# Binding the strands and loops of a LamG domain

How does a small protein hold on to a surface that is partly oily and partly acidic? That was the problem posed by our target, a LamG domain-containing protein from Bacteroidota. Its site offered nonpolar side chains to cover, but among them lay carboxylates and backbone groups, which need new partners when they lose their water.

Here was the target: MTSGEFSAAFWYKSNTEAARAGILVAGPEDPDNPDAQNLRTSGFRFLREGSETEQRFKLNIGTGDGEVWNDGGTIDPTLNEWVHLAFTISESQTVIYINGVEAMAVDSSPIDWTGCDIMSIMSGAPRFAGWDHLSDLSYMDELYLFDKALTAEEVESLMNDAL

And here was the starting minibinder, 89 residues long: SLFDALRSHPPRSFDADDDPDDVEVIAAADEPGVLFPIRGLDARNSENIRKAAALLRELGLDARAGPPATRDDDDDDADRPSAIEIRLA

Here is the predicted structure of the unmutated complex.
Amino acid sequence: MTSGEFSAAFWYKSNTEAARAGILVAGPEDPDNPDAQNLRTSGFRFLREGSETEQRFKLNIGTGDGEVWNDGGTIDPTLNEWVHLAFTISESQTVIYINGVEAMAVDSSPIDWTGCDIMSIMSGAPRFAGWDHLSDLSYMDELYLFDKALTAEEVESLMNDAL
Amino acid sequence: SLFDALRSHPPRSFDADDDPDDVEVIAAADEPGVLFPIRGLDARNSENIRKAAALLRELGLDARAGPPATRDDDDDDADRPSAIEIRLA
């Protein structure tokens, strides 16, 4: 993966009360922290954390020289509903969408892919495991991955299955 | 690359609604930059996860069923994967 742009979009329903979970992660080996695996200078980690009634979806990207956090937005998981999630990474910005609505946009440098050797789906293990961002035994549907930054209109179209 | 492998494969349709334990990868071939969608992924069902990984391998991805959900290194459920791992080039 060499693109400075990336997007993912999917339906998600949490099936657990776990306080943290990794959802989609691509990252490098962390040889200095073999148990924790938390090197964030490249790749991305899309995750959730919070309480039983308020879970925040967050994105971290590595930019080579540093990292950028997007603190996204929240849902109430007790509603037990499918939610549409998307994140976009352009050369200048990360954006998180919840149910087709922009939750947060954060300025960034382009994503770096150095050393990213594993992508995990439905867990942060093995490349983002040390903070209990593991599988939450949830459901995922209609996962799409893109080597470009989706526009808000494209995210809405995917959510409505109009592409 | 991951995207090149997905774009070059013909669409595969496998309707999970006909088999509630099944997962499918369906085509979105008209979408610029789009990868094949994964439908019906259920992390509580290890056979679903294994099947999803196998379908992705049929598309040419280096995919495998990931480790169990627990952090306990003495986990009796070590053969119950709950995630998919794709090795990137």
């Amino acid at each position: 993966m060499t693109s400075g742009e990336f997007s993912a979009a999917f339906w998600y329903k949490s099936n657990t009360e776990a306080a943290r979970a990794g959802i989609l992660v691509a990252g490098p080996e962390d040889p200095d922290n073999p148990d924790a695996q938390n090197l964030r200078t490249s790749g991305f980690r899309f995750l959730r954390e919070g309480s039983e009634t308020e879970q925040r979806f967050k994105l971290n990207i590595g930019t080579g020289d540093g990292e950028v956090w997007n603190d996204g937005g929240t849902i109430d998981p007790t509603l037990n509903e499918w939610v549409h999630l998307a994140f976009t990474i352009s050369e200048s910005q990360t954006v998180i969408y919840i149910n087709g609505v922009e939750a947060m946009a954060v300025d960034s440098s382009p994503i770096d892919w150095t050393g990213c050797d594993i992508m995990s789906i439905m867990s942060g293990a093995p490349r983002f495991a040390g903070w209990d961002h593991l599988s939450d035994l949830s459901y995922m549907d209609e996962l799409y991955l893109f080597d470009k930054a989706l526009t808000a209109e494209e995210v809405e179209s995917l959510m409505n299955d109009a592409l | 690359s991951l995207f090149d492998a997905l774009r070059s494969h013909p669409p595969r349709s496998f309707d999970a609604d006909d088999d509630p334990d099944d997962v499918e990868v369906i085509a979105a071939a008209d979408e610029p930059g789009v990868l094949f969608p994964i439908r019906g992924l259920d992390a509580r069902n290890s056979e679903n996860i294994r099947k999803a990984a196998a379908l992705l391998r049929e598309l040419g991805l280096d995919a495998r069923a990931g480790p169990p959900a627990t952090r306990d290194d003495d986990d009796d459920d070590a053969d119950r994967p709950s995630a998919i791992e794709i090795r990137l080039a």

Every structure and outcome that follows was predicted by computer, and none was tested in the laboratory.

At the start, binder residues 35 to 43 ran alongside target residues 138 to 145, and binder residues 84 to 88 alongside target residues 117 to 121, both stretches forming backbone hydrogen bonds. Each mutant was compared with the best design so far, which I will call the reference.

## The loops flanking the paired strands

We begin with S82L and A83K, a pair that was predicted to diminish binding. In a binder loop, Ser82 had hydrogen-bonded to the target's Ser135, whereas leucine, with no hydroxyl, only grazed it. Lys83 rested against the target's Ser123, as alanine had. The lost hydrogen bond was a plausible cause, although neither replacement was tried alone.

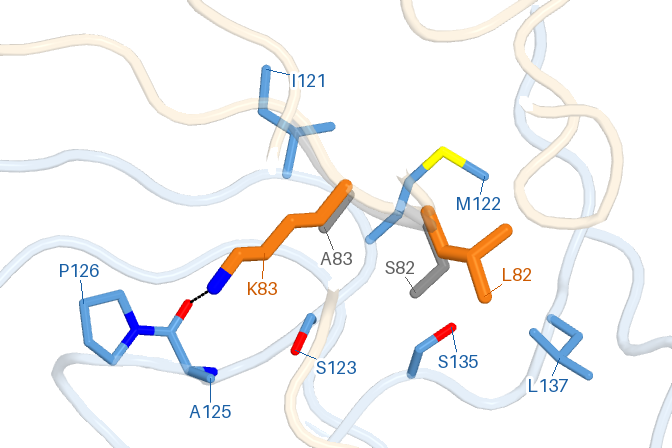
S82L and A83K near the target's Ser123, Ser135 and Leu137, with old side chains gray, new ones orange and target residues blue. Here and below, any dashes link polar atoms that lie close in one sampled model; the text goes by what most predictions agree on, which may be fewer bonds.

With A28F and P32E, predicted binding was essentially unchanged, and the reference stayed. Binder loop position 28 had no lasting contact with either side chain. Pro32 had brushed the target's Phe146 and Lys148, and its replacement lay near the target's Glu154. Like charges repel, but no net cost showed here.

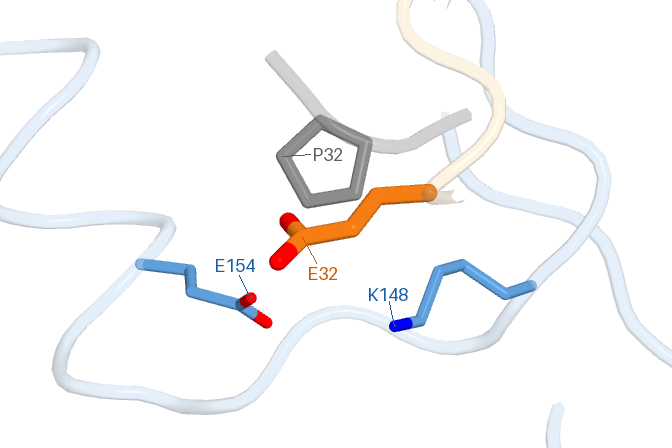
P32E with the target's Lys148 and Glu154.

The mutant carrying D42N and L88N was expected to be a weaker binder. Loop position 42 lay against the target's Tyr139 either way. The binder's Asn88 kept the backbone hydrogen bond to the target's Asp117 but gave up leucine's packing against Asp117, Ile118 and Met119. A polar amide was probably a poor cover for that largely nonpolar patch.

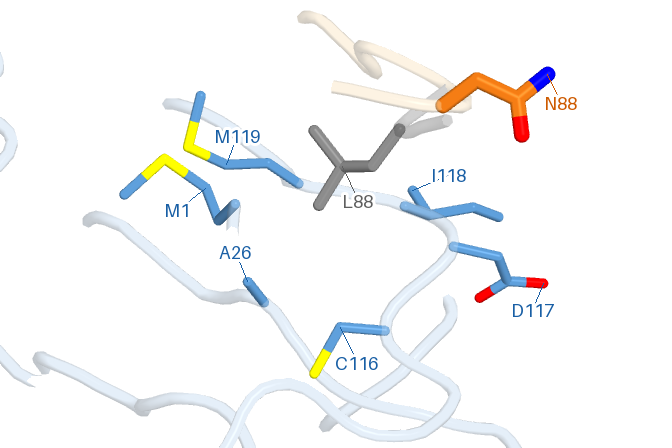
L88N beside the target's Asp117, Ile118 and Met119.

Next came L41Y with L88K, and predicted binding was much weaker. Both binder leucines had combined backbone hydrogen bonding with packing, Leu41 at the target's Met140 and Leu88 around its Asp117. The mutant could not be placed reliably, so its contacts were unknown. Tyrosine may have been too bulky, or lysine too polar, or both.

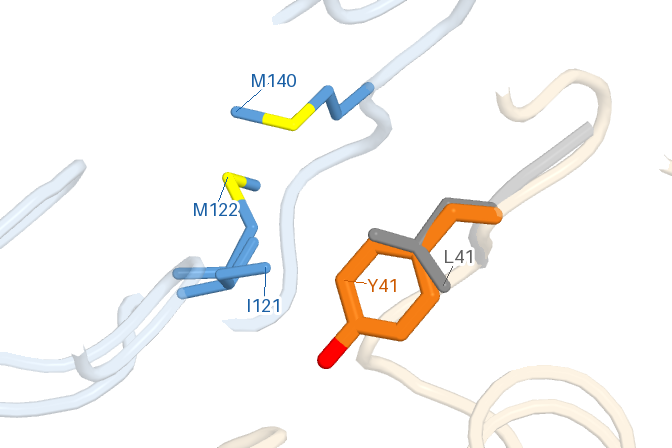
L41Y with the target's Ile121, Met122 and Met140.

## The second strand and the loop beyond it

L35D and I38K left predicted binding about the same and were not kept. In the binder's second strand, Leu35 had made a backbone hydrogen bond to the target's Leu145, and Ile38 had done likewise with Glu142 and Leu143. In the mutant the binder shifted and those bonds disappeared, as did the salt bridge from its Arg39 to the target's Glu142. Asp35 skimmed the target's Leu143 and Tyr144, while Lys38 leaned on Glu142. The contacts did not explain why so much disruption cost so little.

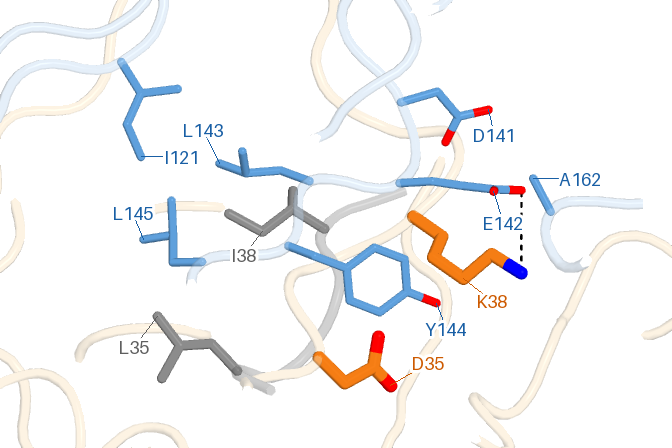
L35D and I38K along the target's Glu142, Leu143, Tyr144 and Leu145.

When P10G and R44G were made together, the modelled interaction got stronger, and this mutant became the reference. Binder loop position 10 had no stable partner before or after. Arg44 had lain against the target's Asn15 and Leu137, while glycine scarcely reached Leu137. Elsewhere, the binder's Leu2 met the target's Met1. Glycine permits backbone angles that other residues resist, so perhaps one or both loops settled more comfortably.

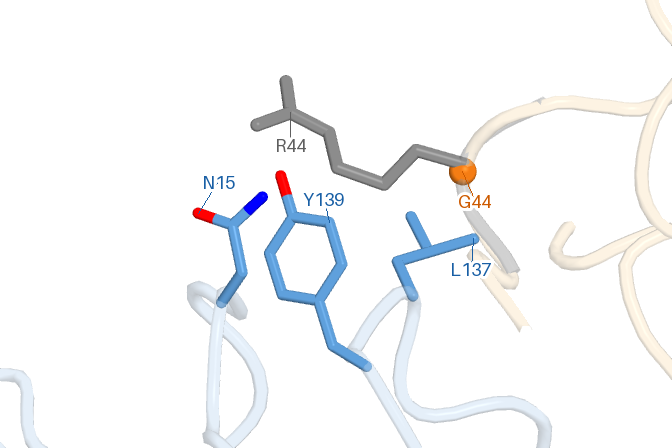
R44G near the target's Asn15, Leu137 and Tyr139.

Adding S8P and P37V was predicted to boost binding, and both were carried into the reference. Binder loop position 8 had no persistent contact in either form, and Val37 sat against the target's Tyr144, as proline had. Valine suits a strand much better than proline, which may have helped. The binder's first helix also changed partners: Leu2 and Phe3 left the target's Met1 for Trp113, Phe3 let go of Leu145, and Leu6 reached the target's Met119.

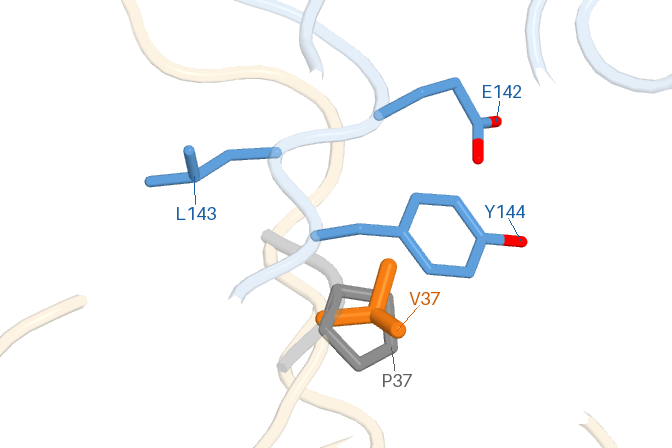
P37V beside the target's Glu142, Leu143 and Tyr144.

## The binder's tail and the contact with the target's Tyr144

For N48S with A89R, predicted binding was reduced. Position 48, in the binder's second helix, did not engage the target with either residue. The terminal Ala89 had nestled against the target's Asp117, and arginine found no lasting partner despite its complementary charge. The binder's first helix also lost the target's Trp113, and either loss could have mattered.

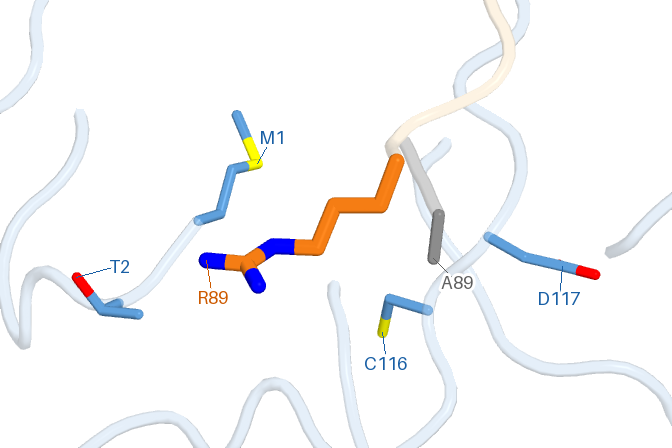
A89R with the target's Met1, Cys116 and Asp117.

G10P and V37P restored two of the starting prolines, and the modelled interaction got weaker. Binder position 10 still had no regular contact, and position 37 still met the target's Tyr144. The losses lay elsewhere: the binder's Leu6 left the target's Met119, its Val34 left Tyr144, and its Arg7 lost a salt bridge to Asp147. This fitted a preference for valine over proline at 37, though position 10 may have contributed.

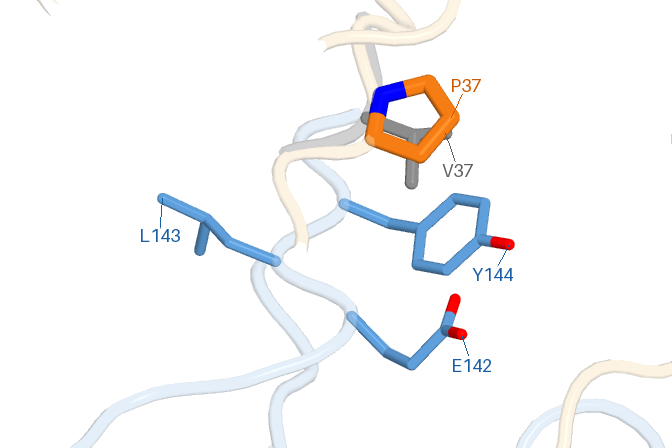
V37P beside the target's Glu142, Leu143 and Tyr144.

## Around the target's Met122

The combination of A43L and R71I was expected to be a far weaker binder. The binder's Ala43 had fitted against the target's Met122 and Leu137 while its backbone bonded to Ser138. Leucine kept the packing but lost that bond, and the binder moved. In another binder loop, Ile71 could not replace Arg71's salt bridge to the target's Asp132. Crowding and the lost charge were both reasonable suspects.

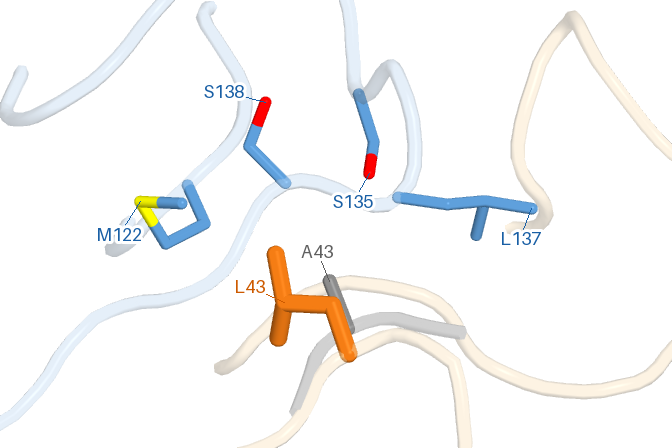
A43L among the target's Met122, Leu137 and Ser138.

Predicted binding was weaker with L41M and P67K. The binder's Met41 kept leucine's contacts with the target's Met122 and Met140, backbone bond included, and also reached Ile121 and Leu143. Meanwhile, loop position 67 lost a faint touch on the target's Ala125, and the binder's Phe3 and Ala89 parted from Trp113 and Asp117, respectively. Methionine's flexibility or the loss of proline's stiffness may have outweighed the wider contact.

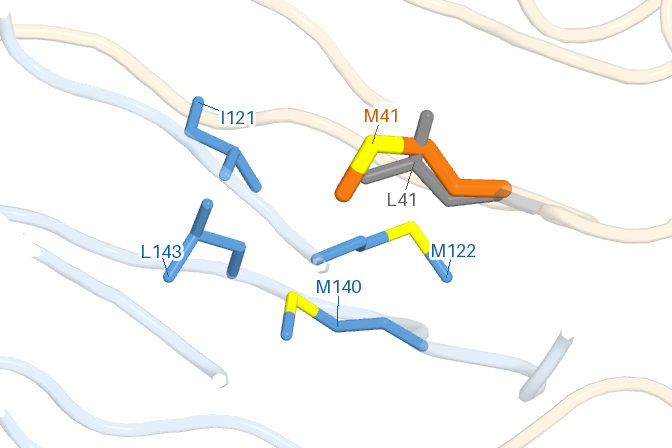
L41M among the target's Ile121, Met122, Met140 and Leu143.

## The fourth strand and the loop near the target's Phe146

Together, P32I and I84V were predicted to diminish binding. Locally, little changed: the binder's Ile32 retained a backbone hydrogen bond to the target's Lys148, and Val84, in the fourth strand, still bonded to and lay against the target's Ile121. Farther away, the binder's first helix traded the target's Phe6 and Trp113 for Phe146, Ser157 and Asp161. That may have been a poor exchange, but the local contacts gave no reason for it.

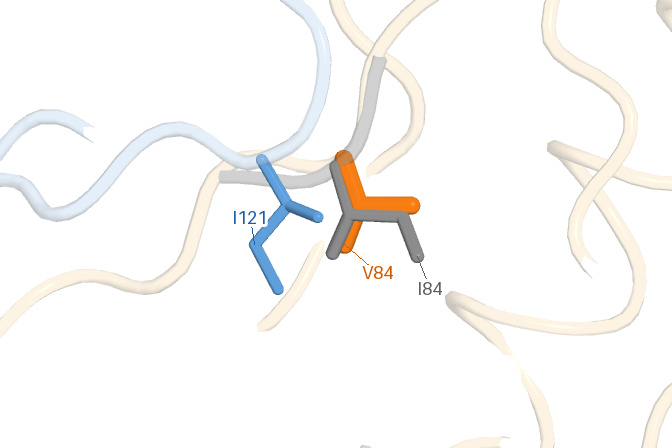
I84V next to the target's Ile121.

With E31W and P67Y, the modelled interaction became weaker. The binder's Glu31 had rested on the target's Phe146, close to the like charge of Asp161. Tryptophan removed that possible repulsion but lost the packing too, and Tyr67 found no consistent partner. The binder shifted, and its first helix left the target's Trp113. Aromatic rings presumably offered little without a surface to cover.

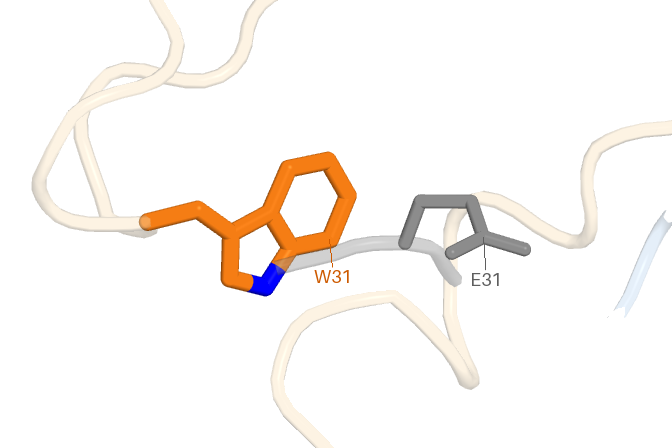
E31W, with the old binder laid onto the new pose and no target residue near enough to draw.

Then came V37L and I86Y, for which predicted binding was sharply reduced. The binder's Leu37 touched the target's Glu142 as well as Tyr144, and Tyr86 added side-chain contact with the target's Met119 while keeping its backbone bond there. Yet the binder was displaced, losing the target's Phe6 and Trp113. I would infer that one or both strands had too little room for a larger side chain.

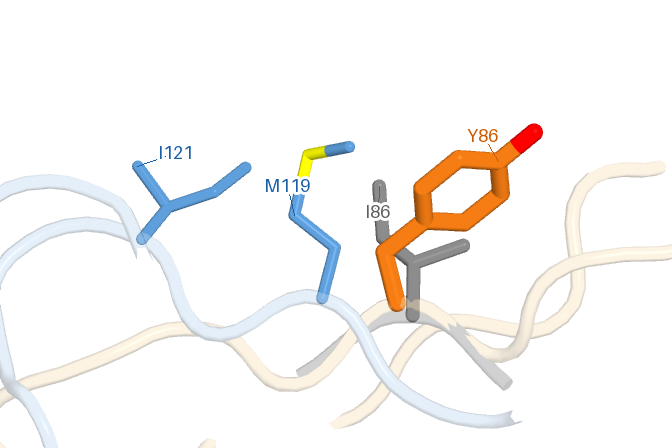
I86Y with the target's Met119 and Ile121.

## Backbone pairing at the target's Leu145 and Ser138

F36I with A43H was predicted to diminish binding greatly. In the binder's second strand, Ile36 preserved phenylalanine's backbone bond and packing with the target's Leu145. His43, however, lost alanine's hold on the target's Met122, Leu137 and Ser138, and merely brushed Tyr139. Both larger residues tried at 43 had thus lost the Ser138 bond, which suggested a tight space, although each came with a second replacement.

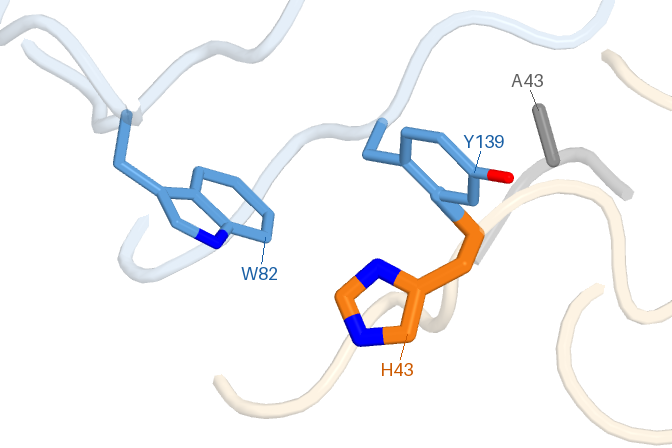
A43H with the target's Trp82 and Tyr139, the old binder laid onto the new pose.

## What the interface asked of a binder

The best design overall was the reference carrying S8P, P10G, P37V and R44G. Its interface was modelled with confidence, and it was expected to be a much stronger binder than the starting design.

This was its sequence: SLFDALRPHGPRSFDADDDPDDVEVIAAADEPGVLFVIRGLDAGNSENIRKAAALLRELGLDARAGPPATRDDDDDDADRPSAIEIRLA

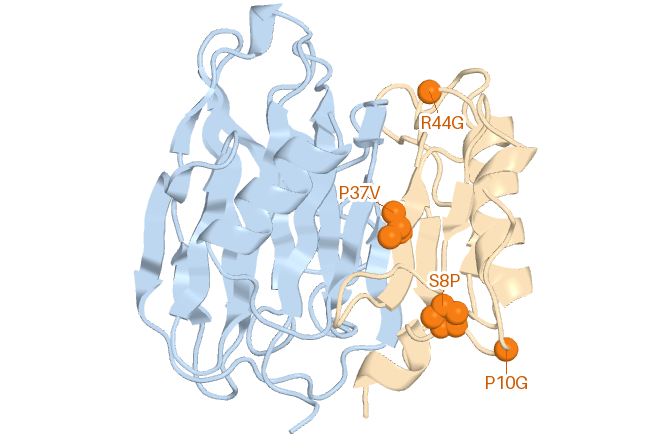
The whole final complex, with the target pale blue, the binder pale orange and the side chains that differ from the start as orange spheres.

So what did the predictions favor? They favored a binder whose backbone paired with two stretches of the target, through binder residues 33 to 43 and 84 to 88, with mostly nonpolar side chains of fitting size. That meant valine at 37 against the target's Tyr144, leucine at 41 against Met122 and Met140, a small alanine at 43 beside Leu137, isoleucines at 84 and 86, and leucine at 88 over Ile118 and Met119. Binder positions 35 and 38 appeared more tolerant.

Around that core, the favored design had glycines at 10 and 44, proline at 8, and Leu2 and Phe3 against the target's Trp113. Its Ser82 bonded to the target's Ser135, while its Arg7, Arg39 and Arg71 met the target's Asp147, Glu142 and Asp132, respectively.

Because replacements came in pairs, each single-position preference remained an inference. With that caution, the predictions argued against proline at binder position 37, extra bulk at 37, 41, 43 or 86, polar residues at 88, and nonpolar replacements for Ser82 or Arg71.